# Side-chain requirements for a minibinder against steroid Delta-isomerase

A surface that mixes aromatic and aliphatic side chains with acidic groups and a glycine-rich loop poses a chemical problem: a binder must cover the nonpolar atoms without stripping polar ones of their hydrogen-bond partners. Steroid Delta-isomerase from Pseudomonas putida presents such a site to a helical minibinder of 94 residues. Every structure and binding effect described here is computed, not measured.

Target sequence: MNLPTAQEVQGLMARYIELVDVGDIEAIVQMYADDATVEDPFGQPPIHGREQIAAFYRQGLGGGKVRACLTGPVRASHNGCGAMPFRVEMVWNGQPCALDVIDVMRFDEHGRIQTMQAYWSEVNLSVREPQ

Starting binder sequence: SDAEVERANAPLIDDLAEIVRLAYRLKRLFAKDPGRPSEETLAFLRFMLVQQRGLVAELNEATEKGRRAKAFHAEKAEDLKALIEFLEEGKRRR

Backbone model:
Amino acid sequence: MNLPTAQEVQGLMARYIELVDVGDIEAIVQMYADDATVEDPFGQPPIHGREQIAAFYRQGLGGGKVRACLTGPVRASHNGCGAMPFRVEMVWNGQPCALDVIDVMRFDEHGRIQTMQAYWSEVNLSVREPQ
Amino acid sequence: SDAEVERANAPLIDDLAEIVRLAYRLKRLFAKDPGRPSEETLAFLRFMLVQQRGLVAELNEATEKGRRAKAFHAEKAEDLKALIEFLEEGKRRR
Repeated sequence: MNLPTAQEVQGLMARYIELVDVGDIEAIVQMYADDATVEDPFGQPPIHGREQIAAFYRQGLGGGKVRACLTGPVRASHNGCGAMPFRVEMVWNGQPCALDVIDVMRFDEHGRIQTMQAYWSEVNLSVREPQ
Repeated sequence: SDAEVERANAPLIDDLAEIVRLAYRLKRLFAKDPGRPSEETLAFLRFMLVQQRGLVAELNEATEKGRRAKAFHAEKAEDLKALIEFLEEGKRRR
């Protein structure tokens, strides 16, 4: 695949969220370029390369109790970039928690994620009573 | 029996795993530039630590799996305590 079109960026980023939702860490890592960077959350030191990225997702998604869904359409440019709003849901001590995030991605000429920046902070975290 | 112990421990281990995942996300949020977390945020983290320590104390050590889980999660509770101390010290310096 060459540099993805805007439509292809939409598809790739929606696929990424589906993989996060099911917790398929190996498939997530395969979406990244070998030398990709992840800034999650944005504003903290980036992590580099597939080994560190795999460790990051294992720690963040391991155990399979995390669910993720888009909360609006993927915004895509025609230069291989996109941004998407999504929500991550988890359960903490019988209490549901939700985190609202915007991911920004730039894809490379092979259709892999070259950079990922996740925008969120504690103001995006909500804790609710068990449903 | 070992089966009874493992059955009783399972929900405690599930709850502890979720605390560890949330704490990991929050640790990354504050790794190099902690900002100015509100007292509400600090109170939430302290409450998380109390819950975590309570669950660790409830783990039954009669099985090897229970002993490993208790040791692992006691260490994770110390990690969360360290995060809270880091954030409190950062506030003092600002």

Each trial mutates the parent sequence, meaning the best design so far. Mutated residues always belong to the binder, and their contact partners to the target.

## Helix 1 and its flanking positions

Trial 1 combines R25K in helix 1, K32T in the following loop and F47Q in helix 2. The starting binder has no reliable pose from which to read the old contacts. With these mutations in place, predicted binding is stronger, and all three are carried forward. Lys25 rests on target Trp120, Thr32 hydrogen-bonds to Gln44 and lies against Pro45, and Gln47 grazes Trp92. The loop contacts may help fix the pose, but no single mutation can be credited.

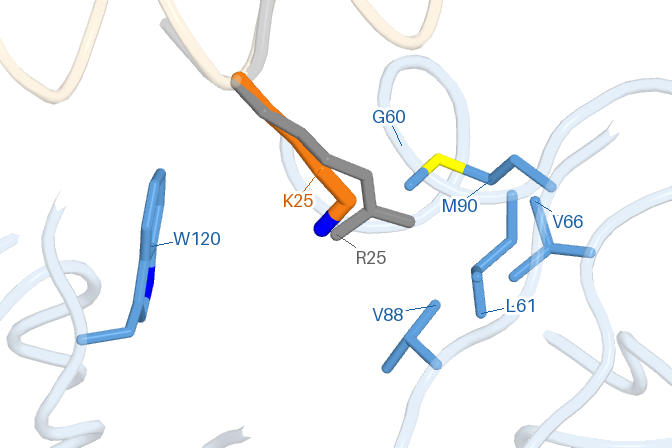
R25K is shown with target Gly60, Leu61, Val66, Val88, Met90 and Trp120, with the old side chain gray, the new one orange and target residues blue. Each close-up shows one of several predicted models, with close polar atoms joined by dashes; some don't hold up in repeat predictions, and the text doesn't count them.

Trial 2 makes Y24R, replacing a ring that lies against target Phe56 and Gln59. The predicted effect on binding, judged against the parent sequence, is a large reduction. The binder can no longer be placed reliably, suggesting that this patch suits an aromatic face better than a flexible cation.

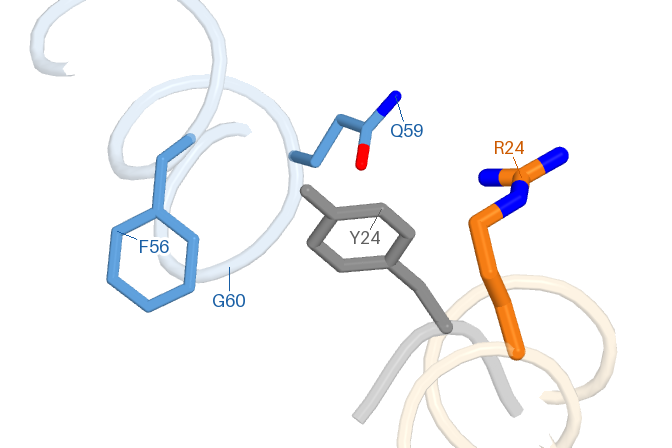
Y24R is shown with target Phe56, Gln59 and Gly60.

Trial 3 combines E6D, R21F and Q51A. Glu6 has no steady partner, Arg21 contacts target Gly60, Leu61 and the Gly62 backbone, and Gln51, in helix 2, meets Trp92 and Asn93. All told, the variant is predicted to bind more weakly. Its pose is uncertain, so contacts cannot identify the cause.

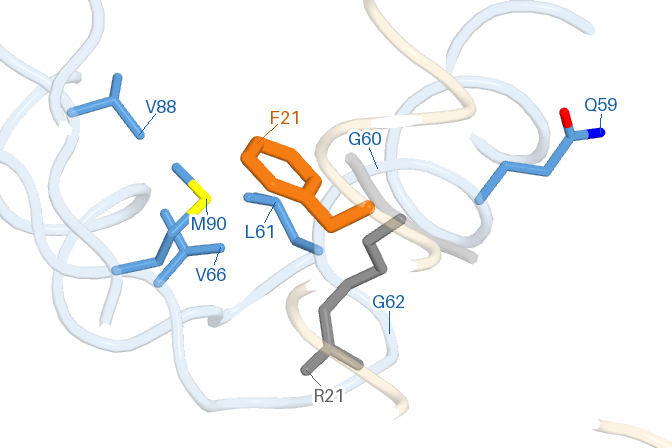
R21F is shown with target Gln59 to Gly62, Val66, Val88 and Met90.

Trial 4 makes L29M at a leucine nestled among target Pro41, Trp120, Ser121 and Glu122, with its backbone hydrogen-bonded to Gln44. If methionine is introduced, binding is expected to weaken. No dependable pose emerges; the longer, unbranched chain may fit this niche less well.

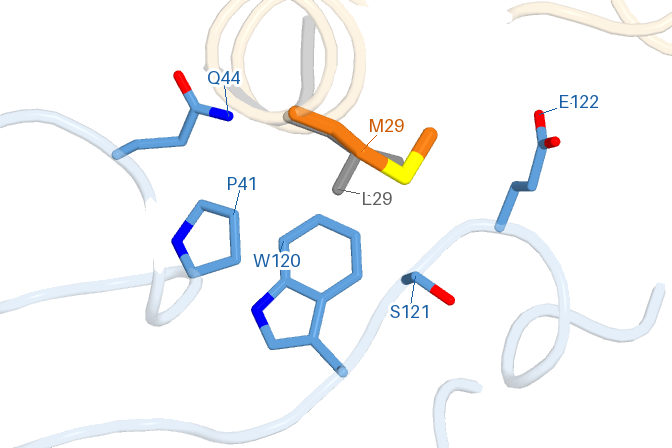
L29M is shown with target Pro41, Gln44 and Trp120 to Glu122.

Trial 5 makes I19M, where isoleucine only brushes target Trp92. The mutation is predicted to impair binding. Met19 engages Trp92 more fully, but binder Thr32 loses Gln44 and Pro45, so the local gain may come at the loop's expense.

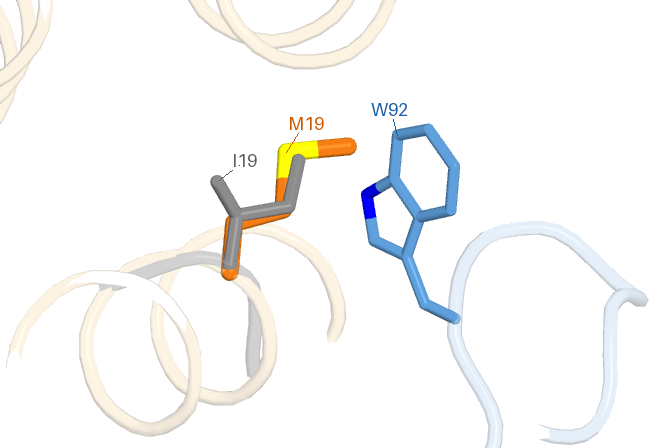
I19M is shown with target Trp92.

## The target's glycine-rich loop and neighboring strands

Trial 6 combines D14E, R21F and Q51A. Asp14 grazes target Lys65, Arg21 hydrogen-bonds to the Gly62 backbone, and Gln51 meets Trp92 and Asn93. With these mutations in place, modelled binding is weaker than for the parent sequence. Glu14 forms a salt bridge with Lys65, Phe21 reaches Val66, Val88 and Met90, and Ala51 keeps both neighbors. Binder Thr32 again loses its partners, which may outweigh the additions.

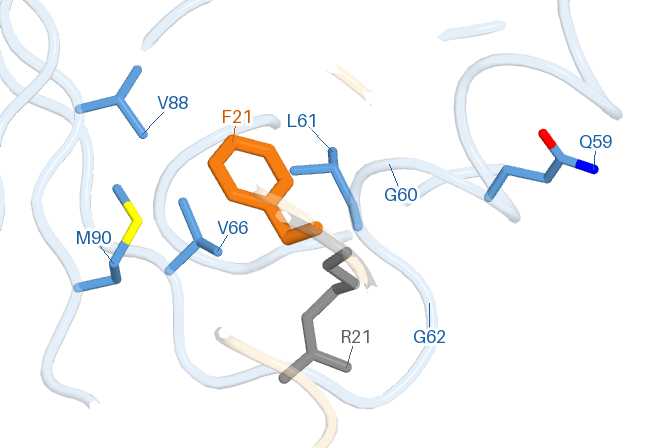
R21F is shown with target Gln59 to Gly62, Val66, Val88 and Met90.

Trial 7 isolates R21F, removing the arginine that contacts target Gly60 to Gly62. The computed effect on binding is a reduction. The pose is unresolved, perhaps because in this background the ring cannot compensate for arginine's hydrogen bond.

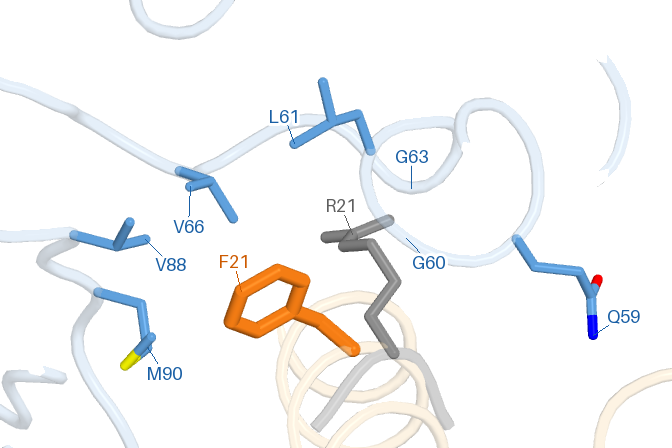
R21F is shown with target Gln59 to Leu61, Gly63, Val66, Val88 and Met90.

Trial 8 pairs I19N with F44Y. Ile19 skims target Trp92, while Phe44, in helix 2, covers Trp92, Leu125 and Val127. Overall, the variant is predicted to bind about as well as the parent sequence, which is retained. Asn19 hydrogen-bonds to Trp92, but Tyr44 gives up Leu125 and binder Lys25 leaves Trp120. Gains and losses plausibly cancel.

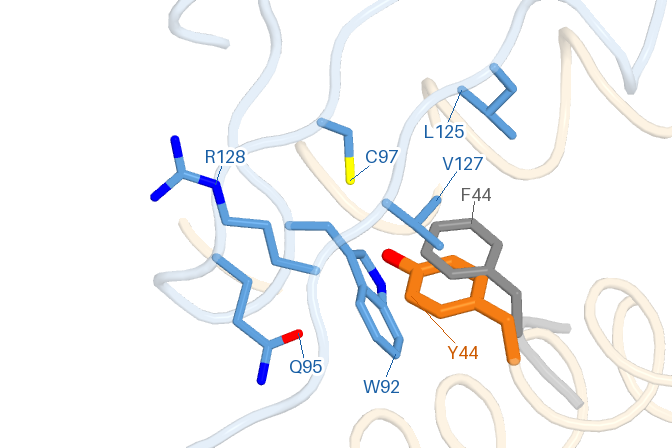
F44Y is shown with target Trp92, Gln95, Cys97, Leu125, Val127 and Arg128.

Trial 9 combines E18L, K25V and R28N. Glu18 lightly touches target Lys65 and Val91, Lys25 rests on Trp120, and Arg28 lies against Phe56 while hydrogen-bonding to the Asp40 backbone. If all three are introduced, binding is expected to weaken sharply. No pose is trustworthy. Shortening two long basic side chains may put their partners out of reach, although the three effects are not separated.

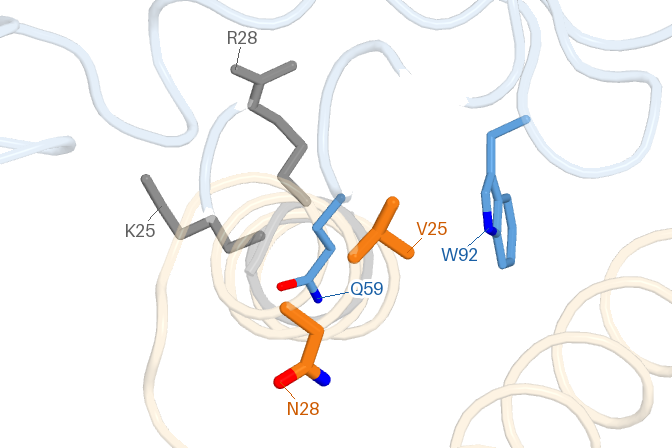
R28N and K25V are shown with target Gln59 and Trp92, with the old binder overlaid on the new pose.

## Contacts around target Trp92 and Trp120

Trial 10 makes Q51I at the glutamine beside target Trp92 and Asn93. The mutation is predicted to impair binding severely. The binder has no settled placement; a rigid, beta-branched side chain may be hard to accommodate here.

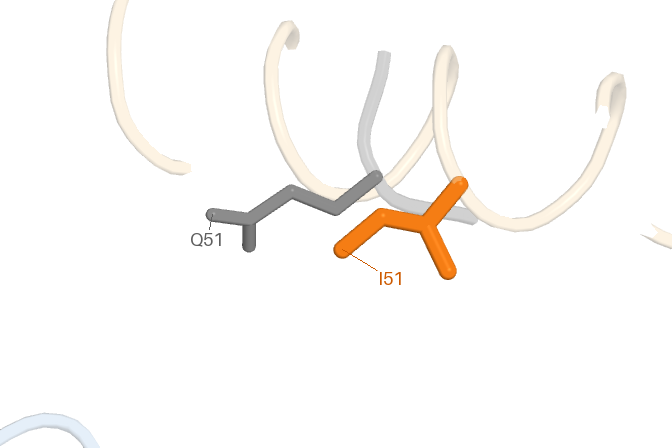
Q51I is shown with the old binder overlaid on the new pose and no target residue near enough to draw.

Trial 11 makes Q51L at the same contact with target Trp92 and Asn93. With leucine in place, predicted binding is far weaker than for the parent sequence. The pose is again uncertain, which points to nonpolar bulk more than to beta-branching.

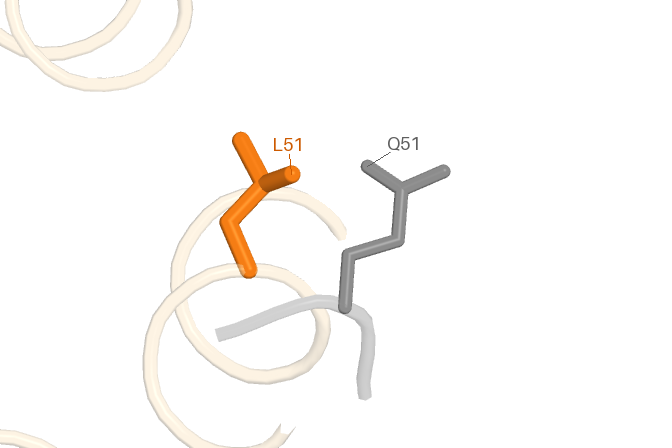
Q51L is shown with the old binder overlaid on the new pose and no target residue within drawing range.

Trial 12 makes L29N, replacing the leucine seated against target Pro41 and Trp120 to Glu122. The modelled effect on binding is a large reduction, and no reliable complex forms. Together with L29M, this suggests that the niche depends on both nonpolar character and shape.

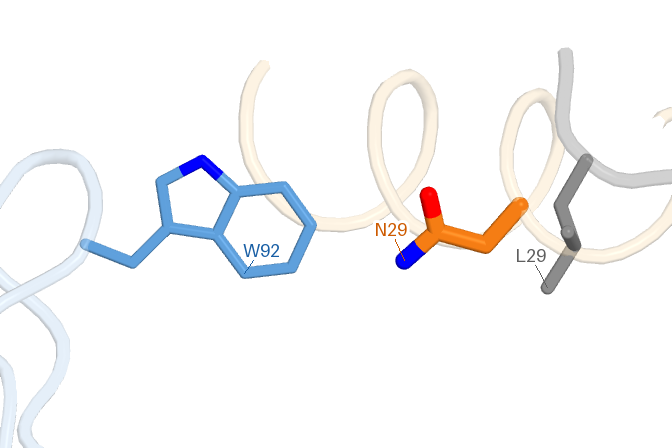
L29N is shown with target Trp92, with the old binder overlaid on the new pose.

Trial 13 makes Q51A alone, shortening the side chain that meets target Trp92 and Asn93. All told, the variant is predicted to bind far more strongly, and it becomes the parent sequence. Ala51 keeps both contacts, while binder Ala17 reaches Gly63 and binder Arg21 hydrogen-bonds to the Lys65 backbone. A small residue may let the helices settle where larger ones cannot. The accompanying mutations in trials 3 and 6 apparently mask this benefit.

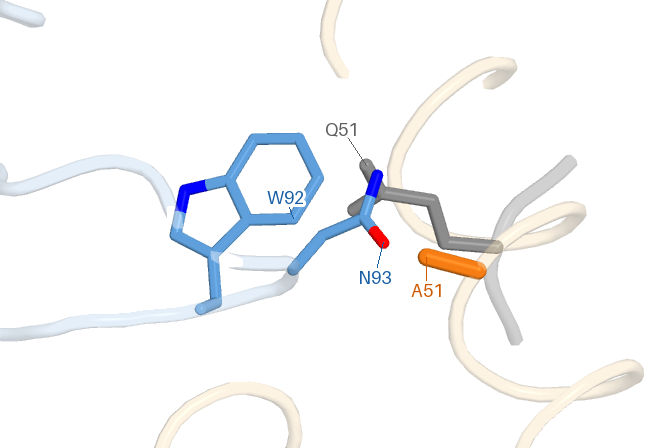
Q51A is shown with target Trp92 and Asn93.

## The binder helices against the target's sheet

Trial 14 pairs E18G with R21F. Glu18 now lies on target Met90 and Val91, while Arg21 contacts Gly60, Leu61, Gly64 and Val66 and hydrogen-bonds to the Gly62 and Lys65 backbones. If both mutations are introduced, binding is expected to improve greatly, and both are carried forward.

Phe21 sits among target Gly60, Leu61, Val66, Val88 and Met90, Gly18 makes only glancing contact, and binder Lys25 gains a salt bridge with Asp40. Every Phe21 variant retaining Glu18 fares worse than its parent sequence, so glycine may make room for the ring to seat in this nonpolar pocket. E18G is not tested alone, however, and the credit belongs to the pair.

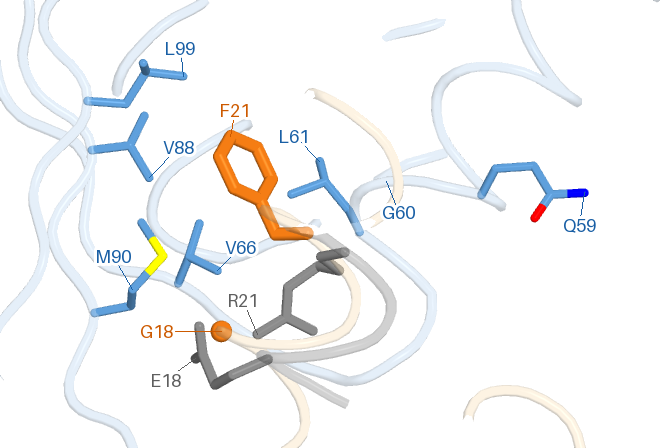
R21F and E18G are shown with target Gln59 to Leu61, Val66, Val88, Met90 and Leu99.

Trial 15 makes M48Y at a helix 2 methionine resting on target Trp92. The mutation is predicted to impair binding. Tyr48 keeps that contact, but binder Phe21 and Leu22 both lose Met90. Despite new contacts with target Glu122, the stiffer ring may shift helix 1 unfavorably.

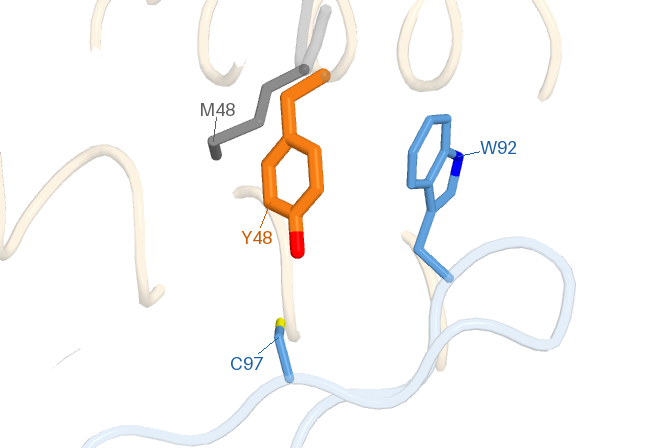
M48Y is shown with target Trp92 and Cys97.

Trial 16 makes K25W, replacing the lysine that pairs with target Asp40 and runs along Leu99 and Trp120. With tryptophan in place, computed binding is far weaker. Trp25 touches Asp40, Phe56, Gly60 and Trp120 but cannot form the salt bridge, and binder Phe21 loses Val88 and Met90. Lost charge and added bulk probably both contribute.

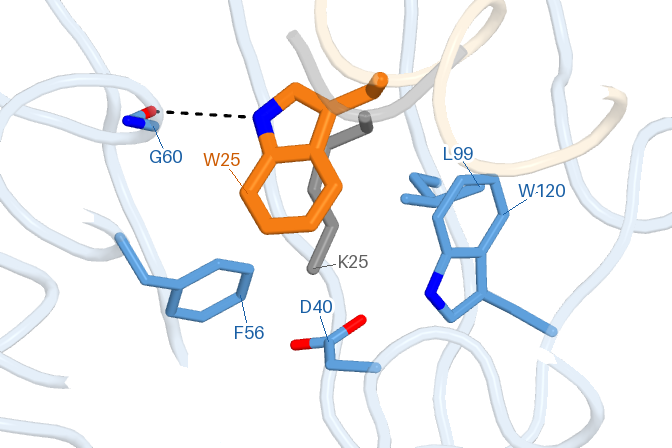
K25W is shown with target Asp40, Phe56, Gly60, Leu99 and Trp120.

Trial 17 makes L22V at a leucine spanning target Met90 and Leu125. The predicted effect on binding is a reduction. Val22 keeps both partners, so local contacts do not explain the result, although binder Arg36 loses its salt bridge with Glu122.

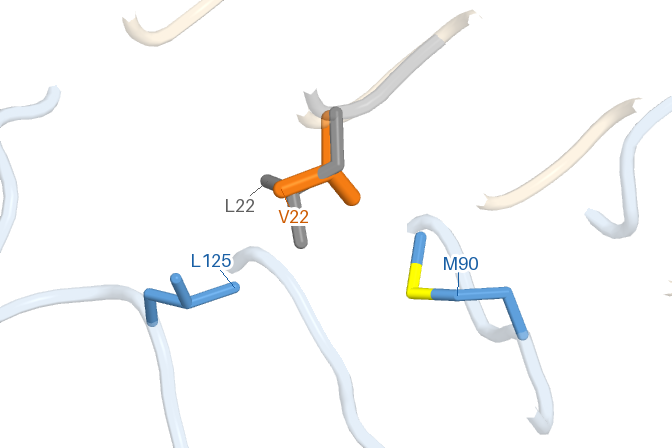
L22V is shown with target Met90 and Leu125.

Trial 18 makes D15Q, where aspartate lies against target Trp92. On balance, the variant is predicted to bind more strongly, and it becomes the parent sequence. Gln15 retains Trp92 and hydrogen-bonds to the Asn93 backbone. A longer, neutral amide likely suits this aromatic edge better than a carboxylate.

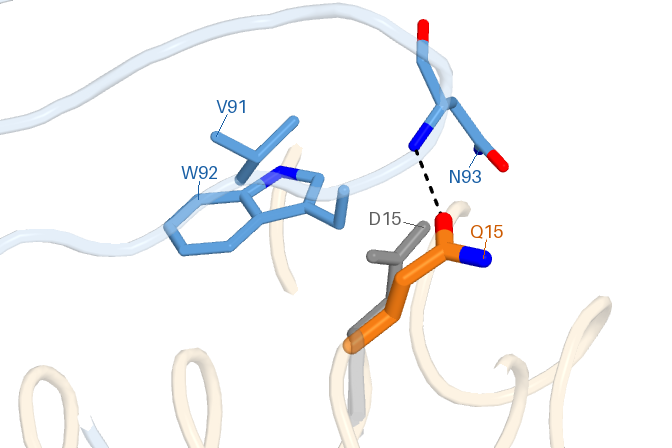
D15Q is shown with target Val91, Trp92 and Asn93.

Trial 19 combines D2A, A17G and F21Y. Asp2 has no persistent partner, Ala17 touches target Gly64, and Phe21 contacts Leu61, Val66 and Val88. If these mutations are introduced, binding is expected to stay about the same, so the parent sequence is kept. Ala2 remains unengaged, Gly17 skims the glycine-rich loop, and Tyr21 occupies the same pocket while adding Gly60 and Met90. The pocket appears to tolerate either ring.

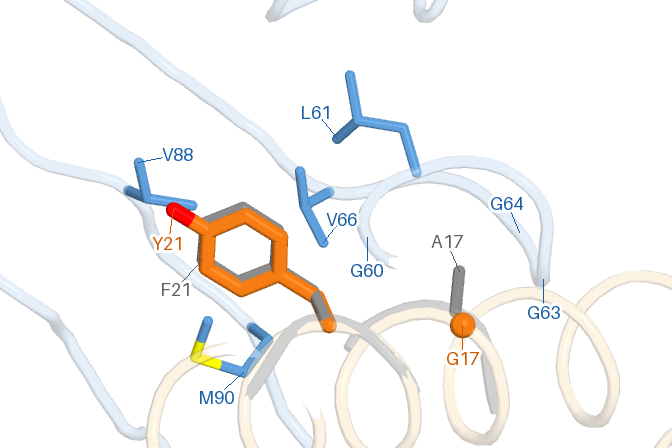
F21Y and A17G are shown with target Gly60, Leu61, Gly63, Gly64, Val66, Val88 and Met90.

## The interface as a whole

The best design comes from trial 18 and carries D15Q, E18G, R21F, R25K, K32T, F47Q and Q51A. Its modelled interface is well defined, and its predicted binding is far stronger than that of the starting binder.

Final binder sequence: SDAEVERANAPLIDQLAGIVFLAYKLKRLFATDPGRPSEETLAFLRQMLVAQRGLVAELNEATEKGRRAKAFHAEKAEDLKALIEFLEEGKRRR

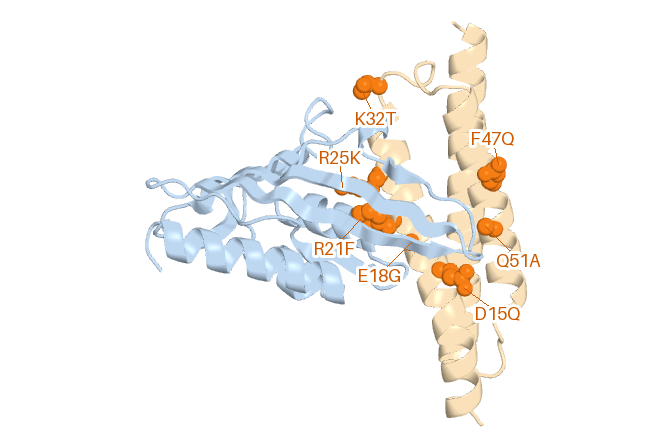
The final complex is shown with the target pale blue, the binder pale orange and side chains that differ from the start as orange spheres.

The predictions favor an interface carried mainly by binder helix 1. Its nonpolar anchors are Tyr24 against target Phe56, Leu22 against Met90 and Leu125, and Leu29 between Pro41 and Trp120. An aromatic ring at binder position 21 suits target Leu61, Val66 and Val88 when binder Gly18 and Ala51 accompany it. The favored polar contacts join binder Lys25 and Arg28 to target Asp40, binder Gln15 to the Asn93 backbone, and binder Thr32 to Gln44. On helix 2, Phe44 and Met48 cover target Trp92, and position 51 is best kept small.

The predictions disfavor bulky aliphatic residues at binder position 51, arginine at 24, tryptophan at 25, tyrosine at 48 and asparagine at 29. Even the conservative I19M, L22V and L29M are best avoided, and an added local contact is no assurance of improvement when contacts elsewhere are lost.